Fitting a nanobody to a GCN5-related N-acetyltransferase

How does a protein grip a surface that is part strand and part helix, with greasy side chains lying among charged ones? It has to cover the nonpolar atoms while finding partners for the polar groups it takes away from water. That is the problem posed by this site on a GCN5-related N-acetyltransferase from Pedosphaera parvula.

The target: MIAAELRTRIEAFNERVVGALNTREIVLTVRDDAGNLIAGLTGEMFWNVLHVDVLWVDENHRDKNHGTELLKHAEHLAADQSCEAVYLSTFGFQAPGFYSKQGYNVIGDLPDVPKHSMRRWFWKRLPSPAV

The starting nanobody: DVQLVESGGGLVNPGGSLRLSCAASGRNLSGSPVGWFRQAPGKEREFVVAILGGITAHDAVSLEGRFTISRDNAKNTVYLQINSLRPEDTAVYYCASNRGKRLGGLTNEEGLDYWGQGTLVTVSS

The two are predicted to dock like this:
């Protein structure tokens, strides 16, 4: 596949300049006593950063403690593996205020994606183990 | 000192199930992270799944839904239920823990203070 070859070529260049990507996925879940999934987080670590892809809490568990605890554990996992930052995006129709409350800073917005909403990008610096 | 002892391994047919146990002595594990790892012949040991509090950390293997971790605090024991066993699940399975309260050390083996001796799971063809 040409698309896969192009990806291989750019990744080879990137590795020569900044080192191996070495993507490592994280998946965290919370289940009730019956085994039903009530909250979860997915993300990936590469280079020195964690990207949080999904953070979901069942609406019937509207307490934001699950989201806060999942995000804190993901940040700890990333920091323990020498990640220096976390970044993510969320949409205006979701709960962007949640991340501001967690100490994340806005990088910027992509307006009208989706139409009548926006995509907001956040980041947070993690504690460095260098000291 | 803390000792972790795995049990429940054995020879099993494909599609079968096993429940592995990680019994701890010398320290209550209820406040500590506990993880399962496995090492297939000729391969590096890999993380499978871990639990701390109400949160479970997964690897790609455990995401298939065939692996379920649980904890019985009264027995100071952590379990790994493995369903729909496949030949590629053949490995020595280890449980591990640390004195910390963070999952990070378990997912990459760094900072793991306590390891069991392992229990062999063999899935026949």

Every structure and effect on binding here is computed rather than measured, reflecting a prediction model's judgment of the interface. Numbering runs sequentially along each chain, with no antibody scheme. Each mutant of the binder is compared with the baseline, the best design so far.

1. In CDR2, Thr56 makes a backbone-to-backbone hydrogen bond with target Thr29. Would you expect T56H to loosen the binder's hold? Yes, the predicted hold loosens, and threonine stays. His56 keeps the bond, so the contacts do not explain the loss, though its bulk may be awkward here.

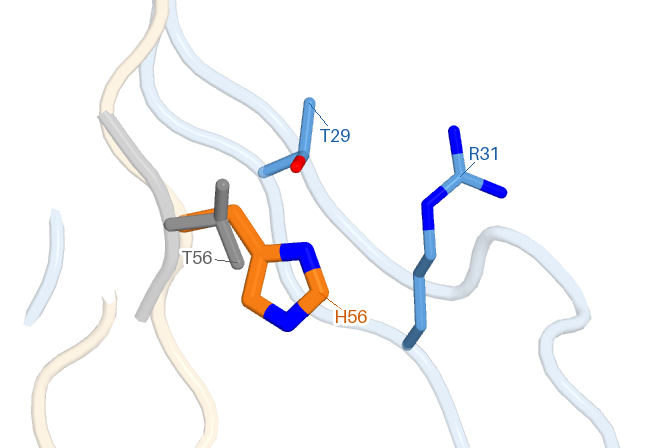
T56H near target Thr29 and Arg31, with the old side chain gray, the new one orange and target residues blue. These views use one predicted model apiece and draw its polar contacts as dashes; some don't hold up in repeat predictions, and the text doesn't count them.

2. In CDR3, Thr107 rests on target Leu77 and hydrogen-bonds to Gln81. Is binding impaired by T107Y? Not at all; it is predicted to be enhanced, and this becomes the baseline. Tyr107 lies against target Arg24, Leu77 and Gln81, its ring probably spanning more surface than threonine can. Binder Asp59 also gains a salt bridge with target Arg24, and the binder's Gly104 backbone bonds to target Gln81.

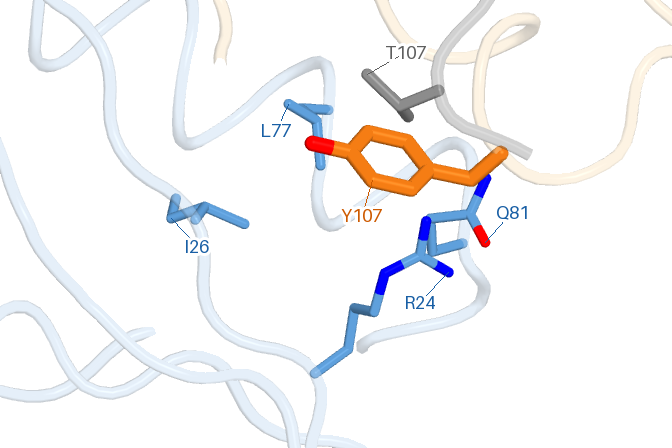
T107Y with target Arg24, Ile26, Leu77 and Gln81.

3. Ala57 in CDR2 only grazes target Val27 and Leu28, while Leu106 in CDR3 makes no lasting contact. After A57L/L106V, does the nanobody bind more or less avidly? More avidly, the model suggests, and both substitutions carry forward. Leu57 settles against target Leu28 and Leu77, although hydrogen bonds to target His76 and Gln81 disappear. Val106 finds no steady partner. Filling a greasy gap between strand and helix is the likely gain, but neither substitution is tested alone.

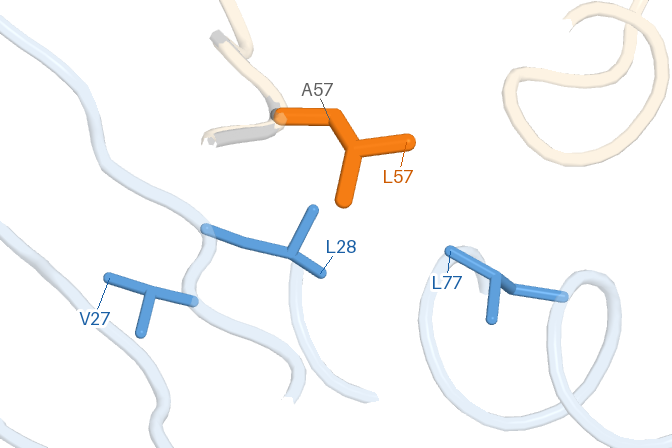
A57L with target Val27, Leu28 and Leu77.

4. Binder Thr56 pairs with the backbone of target Thr29, and Tyr107 covers target Arg24, Leu77 and Gln81. Would binding be better or worse after T56Y/Y107D? Far worse, by prediction, so the baseline stands. The model cannot place this mutant reliably. Bulk at 56 or a charge beside target Leu77 could each be responsible.

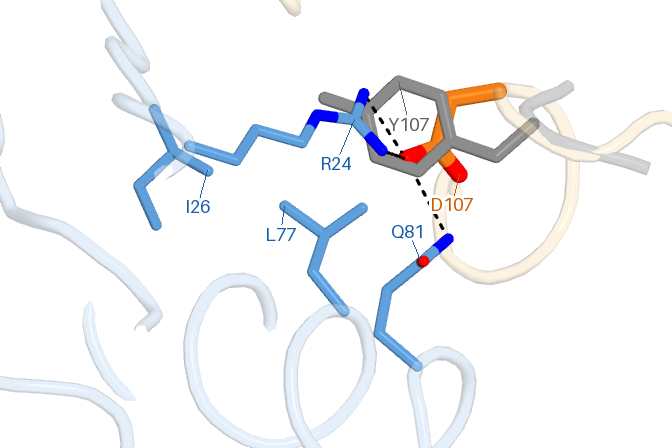
Y107D with target Arg24, Ile26, Leu77 and Gln81.

5. In CDR2, Leu52 leans on target His73, and Leu57 on target Leu28 and Leu77. Would you expect L52Y/L57I to loosen the hold? Yes, it loosens in the model, and the pair is dropped. Tyr52 still meets His73, but Ile57 loses Leu77. In CDR3, Leu103 gains target His73 and Leu77, the Gly104 backbone bonds to target Asp80, and Arg102 leaves target His76. Isoleucine's earlier branch may span the gap poorly, though the tyrosine could share the blame.

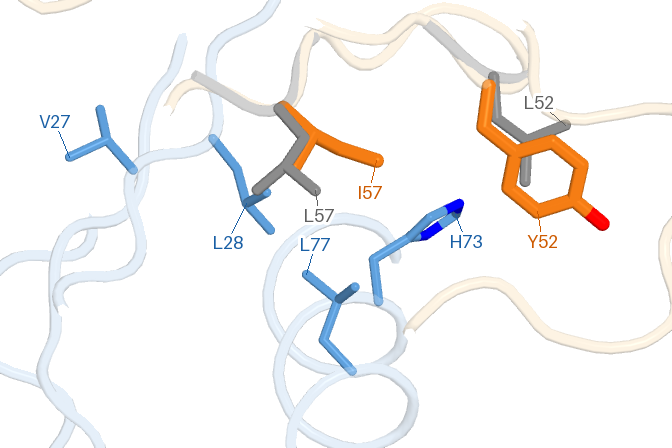
L52Y/L57I with target Val27, Leu28, His73 and Leu77.

6. Binder Leu57 bridges target Leu28 and Leu77, whereas Leu103 merely brushes target Leu28 and His73. Is binding impaired by L57N/L103G? Yes, predicted binding is severely impaired, and both leucines stay. Asn57 retains only Leu28, and Gly103 hardly reaches target His76 and Asp80. Binder Arg102 slips off target His76, and Tyr107 off target Arg24 and Gln81. A polar amide in a greasy gap, a floppier CDR3, or both may be the cause.

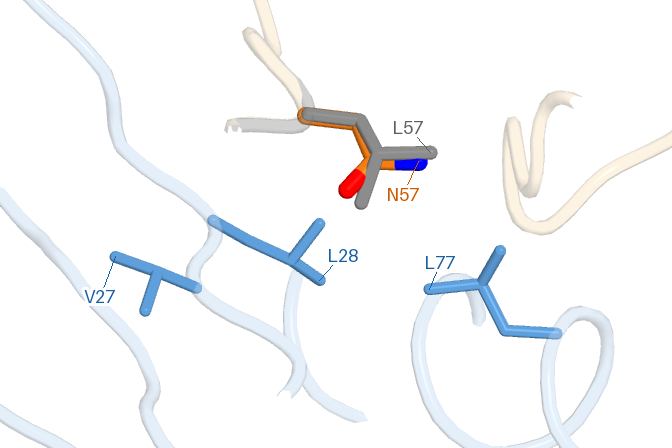
L57N with target Val27, Leu28 and Leu77.

7. Gly104 in CDR3 skims target Leu77, Asp80 and Gln81. After G104Y, does the nanobody bind more or less avidly? Less avidly, it seems from the prediction, so glycine remains. Tyr104 presses on target Asp80 and the binder's Gly105 backbone bonds to it, but binder Arg102 loses its salt bridge there. The ring may displace a more valuable interaction than it supplies.

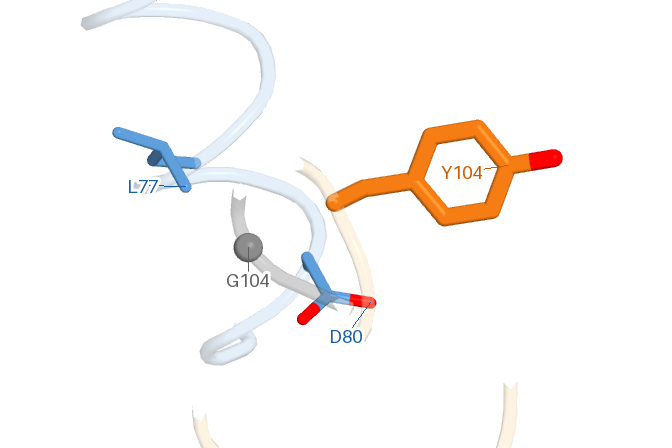
G104Y with target Leu77 and Asp80.

8. Asp59 in CDR2 forms a salt bridge with target Arg24, and Tyr107 contacts target Arg24, Leu77 and Gln81. Would binding be better or worse after D59E/Y107V? Neither; it is computed to be similar, and the baseline is kept. Glu59 preserves the bridge and reaches target Ile26, while Val107 scarcely meets the tyrosine's partners. Binder Leu63 gains target Glu25, binder Asn108 bonds to target Gln81, and binder His58 stops resting on target Thr29. Gains and losses plausibly cancel.

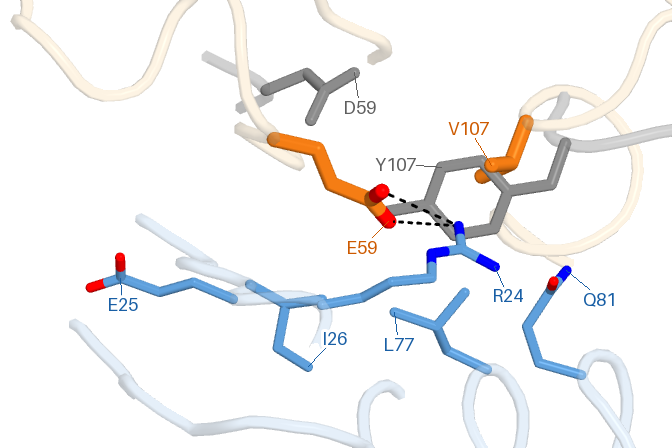
D59E/Y107V with target Arg24, Glu25, Ile26, Leu77 and Gln81.

9. Binder Gly104 makes only glancing contact with target Leu77, Asp80 and Gln81. Would you expect G104S to loosen the hold? Yes, the modelled hold loosens, and serine is set aside. Yet Ser104 sits against Leu77 and Asp80 and hydrogen-bonds to the latter. These contacts do not explain the result; perhaps the loop needs backbone angles that glycine adopts most easily.

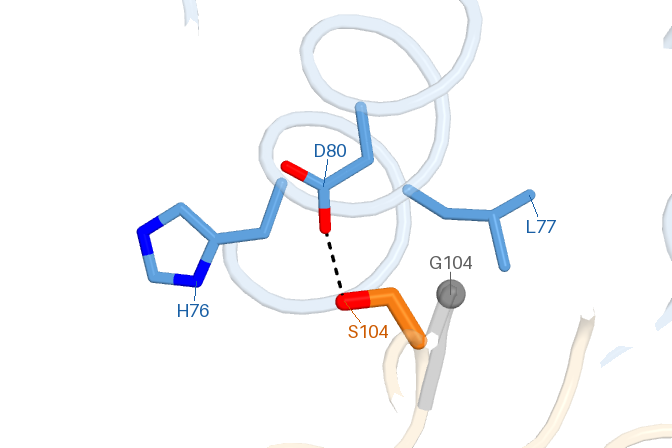
G104S with target His76, Leu77 and Asp80.

10. The same glycine lies at the fringe of target Leu77, Asp80 and Gln81. Is binding impaired by G104H? Yes, it is predicted to be impaired, leaving the baseline unchanged. His104 contacts target His76, Leu77 and Asp80, but binder Leu52 loses target His73, and Ile55 loses target Glu69 and Leu70. Making room in CDR3 may lever CDR2 off the helix.

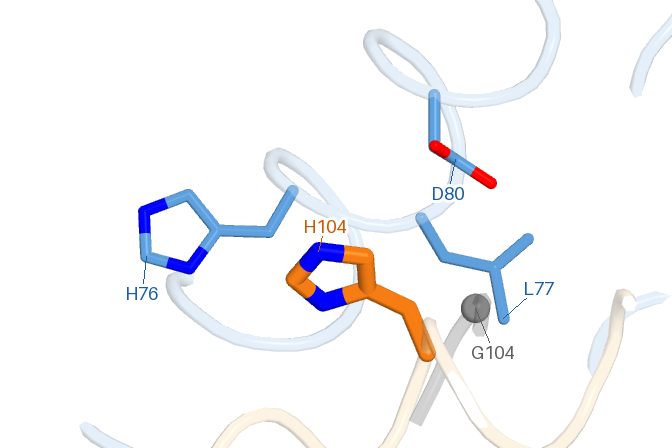
G104H with target His76, Leu77 and Asp80.

11. Binder Thr56 holds target Thr29 backbone to backbone. After T56P, does the nanobody bind more or less avidly? Far less avidly, according to the model, and proline is discarded. No dependable bound arrangement emerges. Proline lacks an amide hydrogen and restricts the backbone, so it probably disrupts pairing with the target strand.

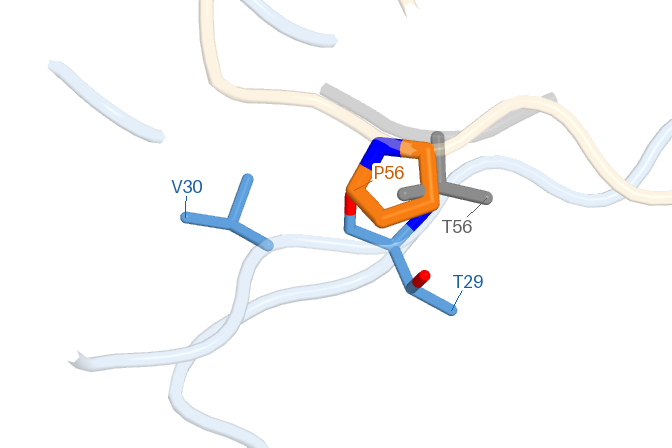
T56P laid onto the baseline's pose, with target Thr29 and Val30.

12. Binder Leu57 nestles against target Leu28 and Leu77. Would binding be better or worse after L57W? Worse, the prediction says, so leucine stays. Trp57 touches both leucines, binder Arg102 bonds to the backbone of target His76, and binder Tyr107 bonds to target Arg24. However, Tyr107 loses target Leu77, suggesting that the large indole crowds its neighbour.

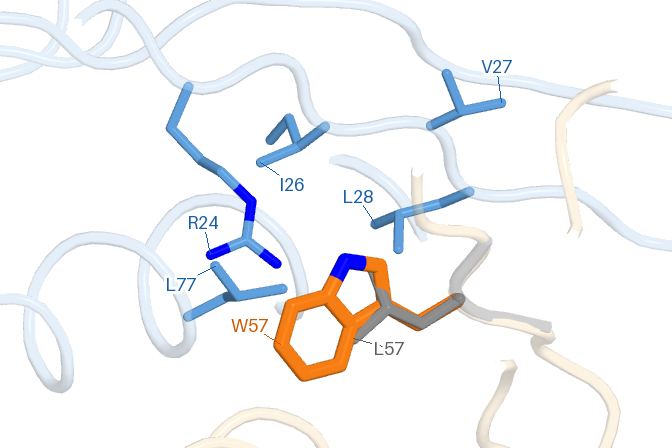
L57W with target Arg24, Ile26, Val27, Leu28 and Leu77.

13. Consider binder Gly104 again, just within reach of target Leu77, Asp80 and Gln81. Would you expect G104D to loosen the hold? Yes, the computed hold loosens greatly, and the baseline stands. Asp104 puts a negative charge beside target Asp80, whose salt bridge with binder Arg102 breaks, and binder Tyr107 loses target Gln81. Repulsion likely adds to the cost of replacing this glycine.

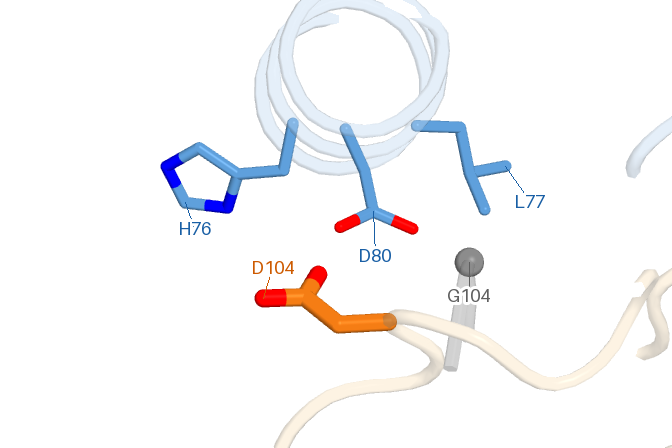
G104D with target His76, Leu77 and Asp80.

14. Binder Thr56 meets target Thr29 through a backbone hydrogen bond. Is binding impaired by T56A? Not at all; predicted binding is enhanced, giving a new baseline. Ala56 keeps the bond and binder Leu57 gains target Ile26, although binder His58 no longer rests against Thr29. A smaller side chain may let CDR2 settle more comfortably along the strand.

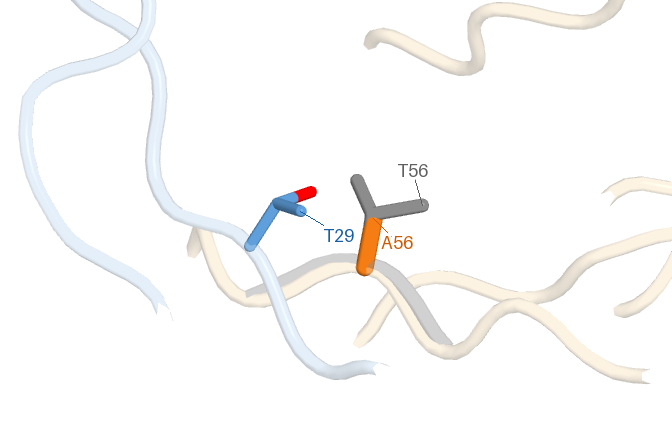
T56A with target Thr29.

15. Binder Ala56 now makes that backbone bond with target Thr29. After A56S, does the nanobody bind more or less avidly? Apparently neither; modelled binding looks unchanged, and alanine is retained. Ser56 makes the same bond, suggesting that small size matters more here than polarity.

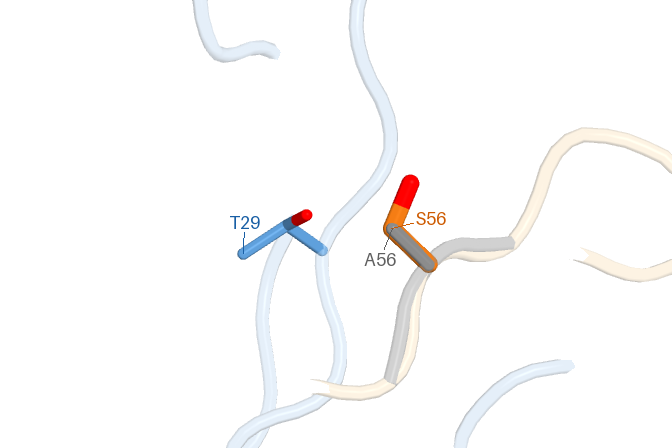
A56S with target Thr29.

The best design overall carries T56A/A57L/L106V/T107Y. Its interface is confidently modelled, and it is predicted to bind far better than the starting nanobody.

Its sequence: DVQLVESGGGLVNPGGSLRLSCAASGRNLSGSPVGWFRQAPGKEREFVVAILGGIALHDAVSLEGRFTISRDNAKNTVYLQINSLRPEDTAVYYCASNRGKRLGGVYNEEGLDYWGQGTLVTVSS

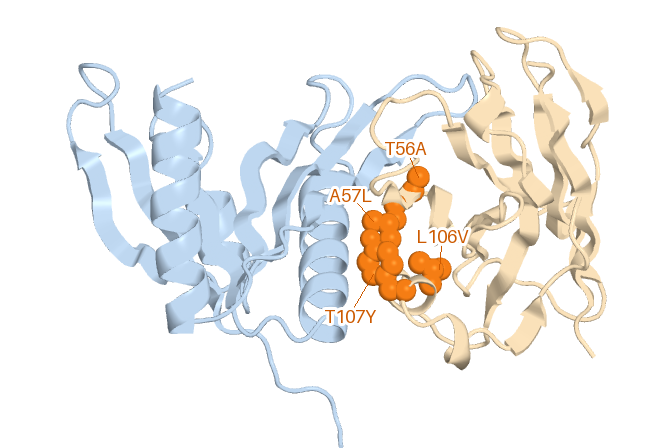
The final complex, with the target pale blue, the binder pale orange and side chains that differ from the start as orange spheres.

What, then, does this target want? Along its strand, the predictions favor backbone pairing from binder positions 56 and 58 to target Thr29 and Val27, with a small alanine or serine at 56. They favor a nonpolar centre, where binder Leu57 spans target Ile26, Leu28 and Leu77, Leu52 and Ile55 meet the helix around target His73, and framework Leu63 covers target Glu25 and Val27. Tyrosine is preferred to threonine at binder position 107, though valine is tolerated alongside D59E. Salt bridges join binder Asp59 to target Arg24 and binder Arg102 to target Asp80.

The predictions argue against histidine or proline at binder position 56, tryptophan at 57, and every tested replacement for Gly104, above all a negative charge beside target Asp80.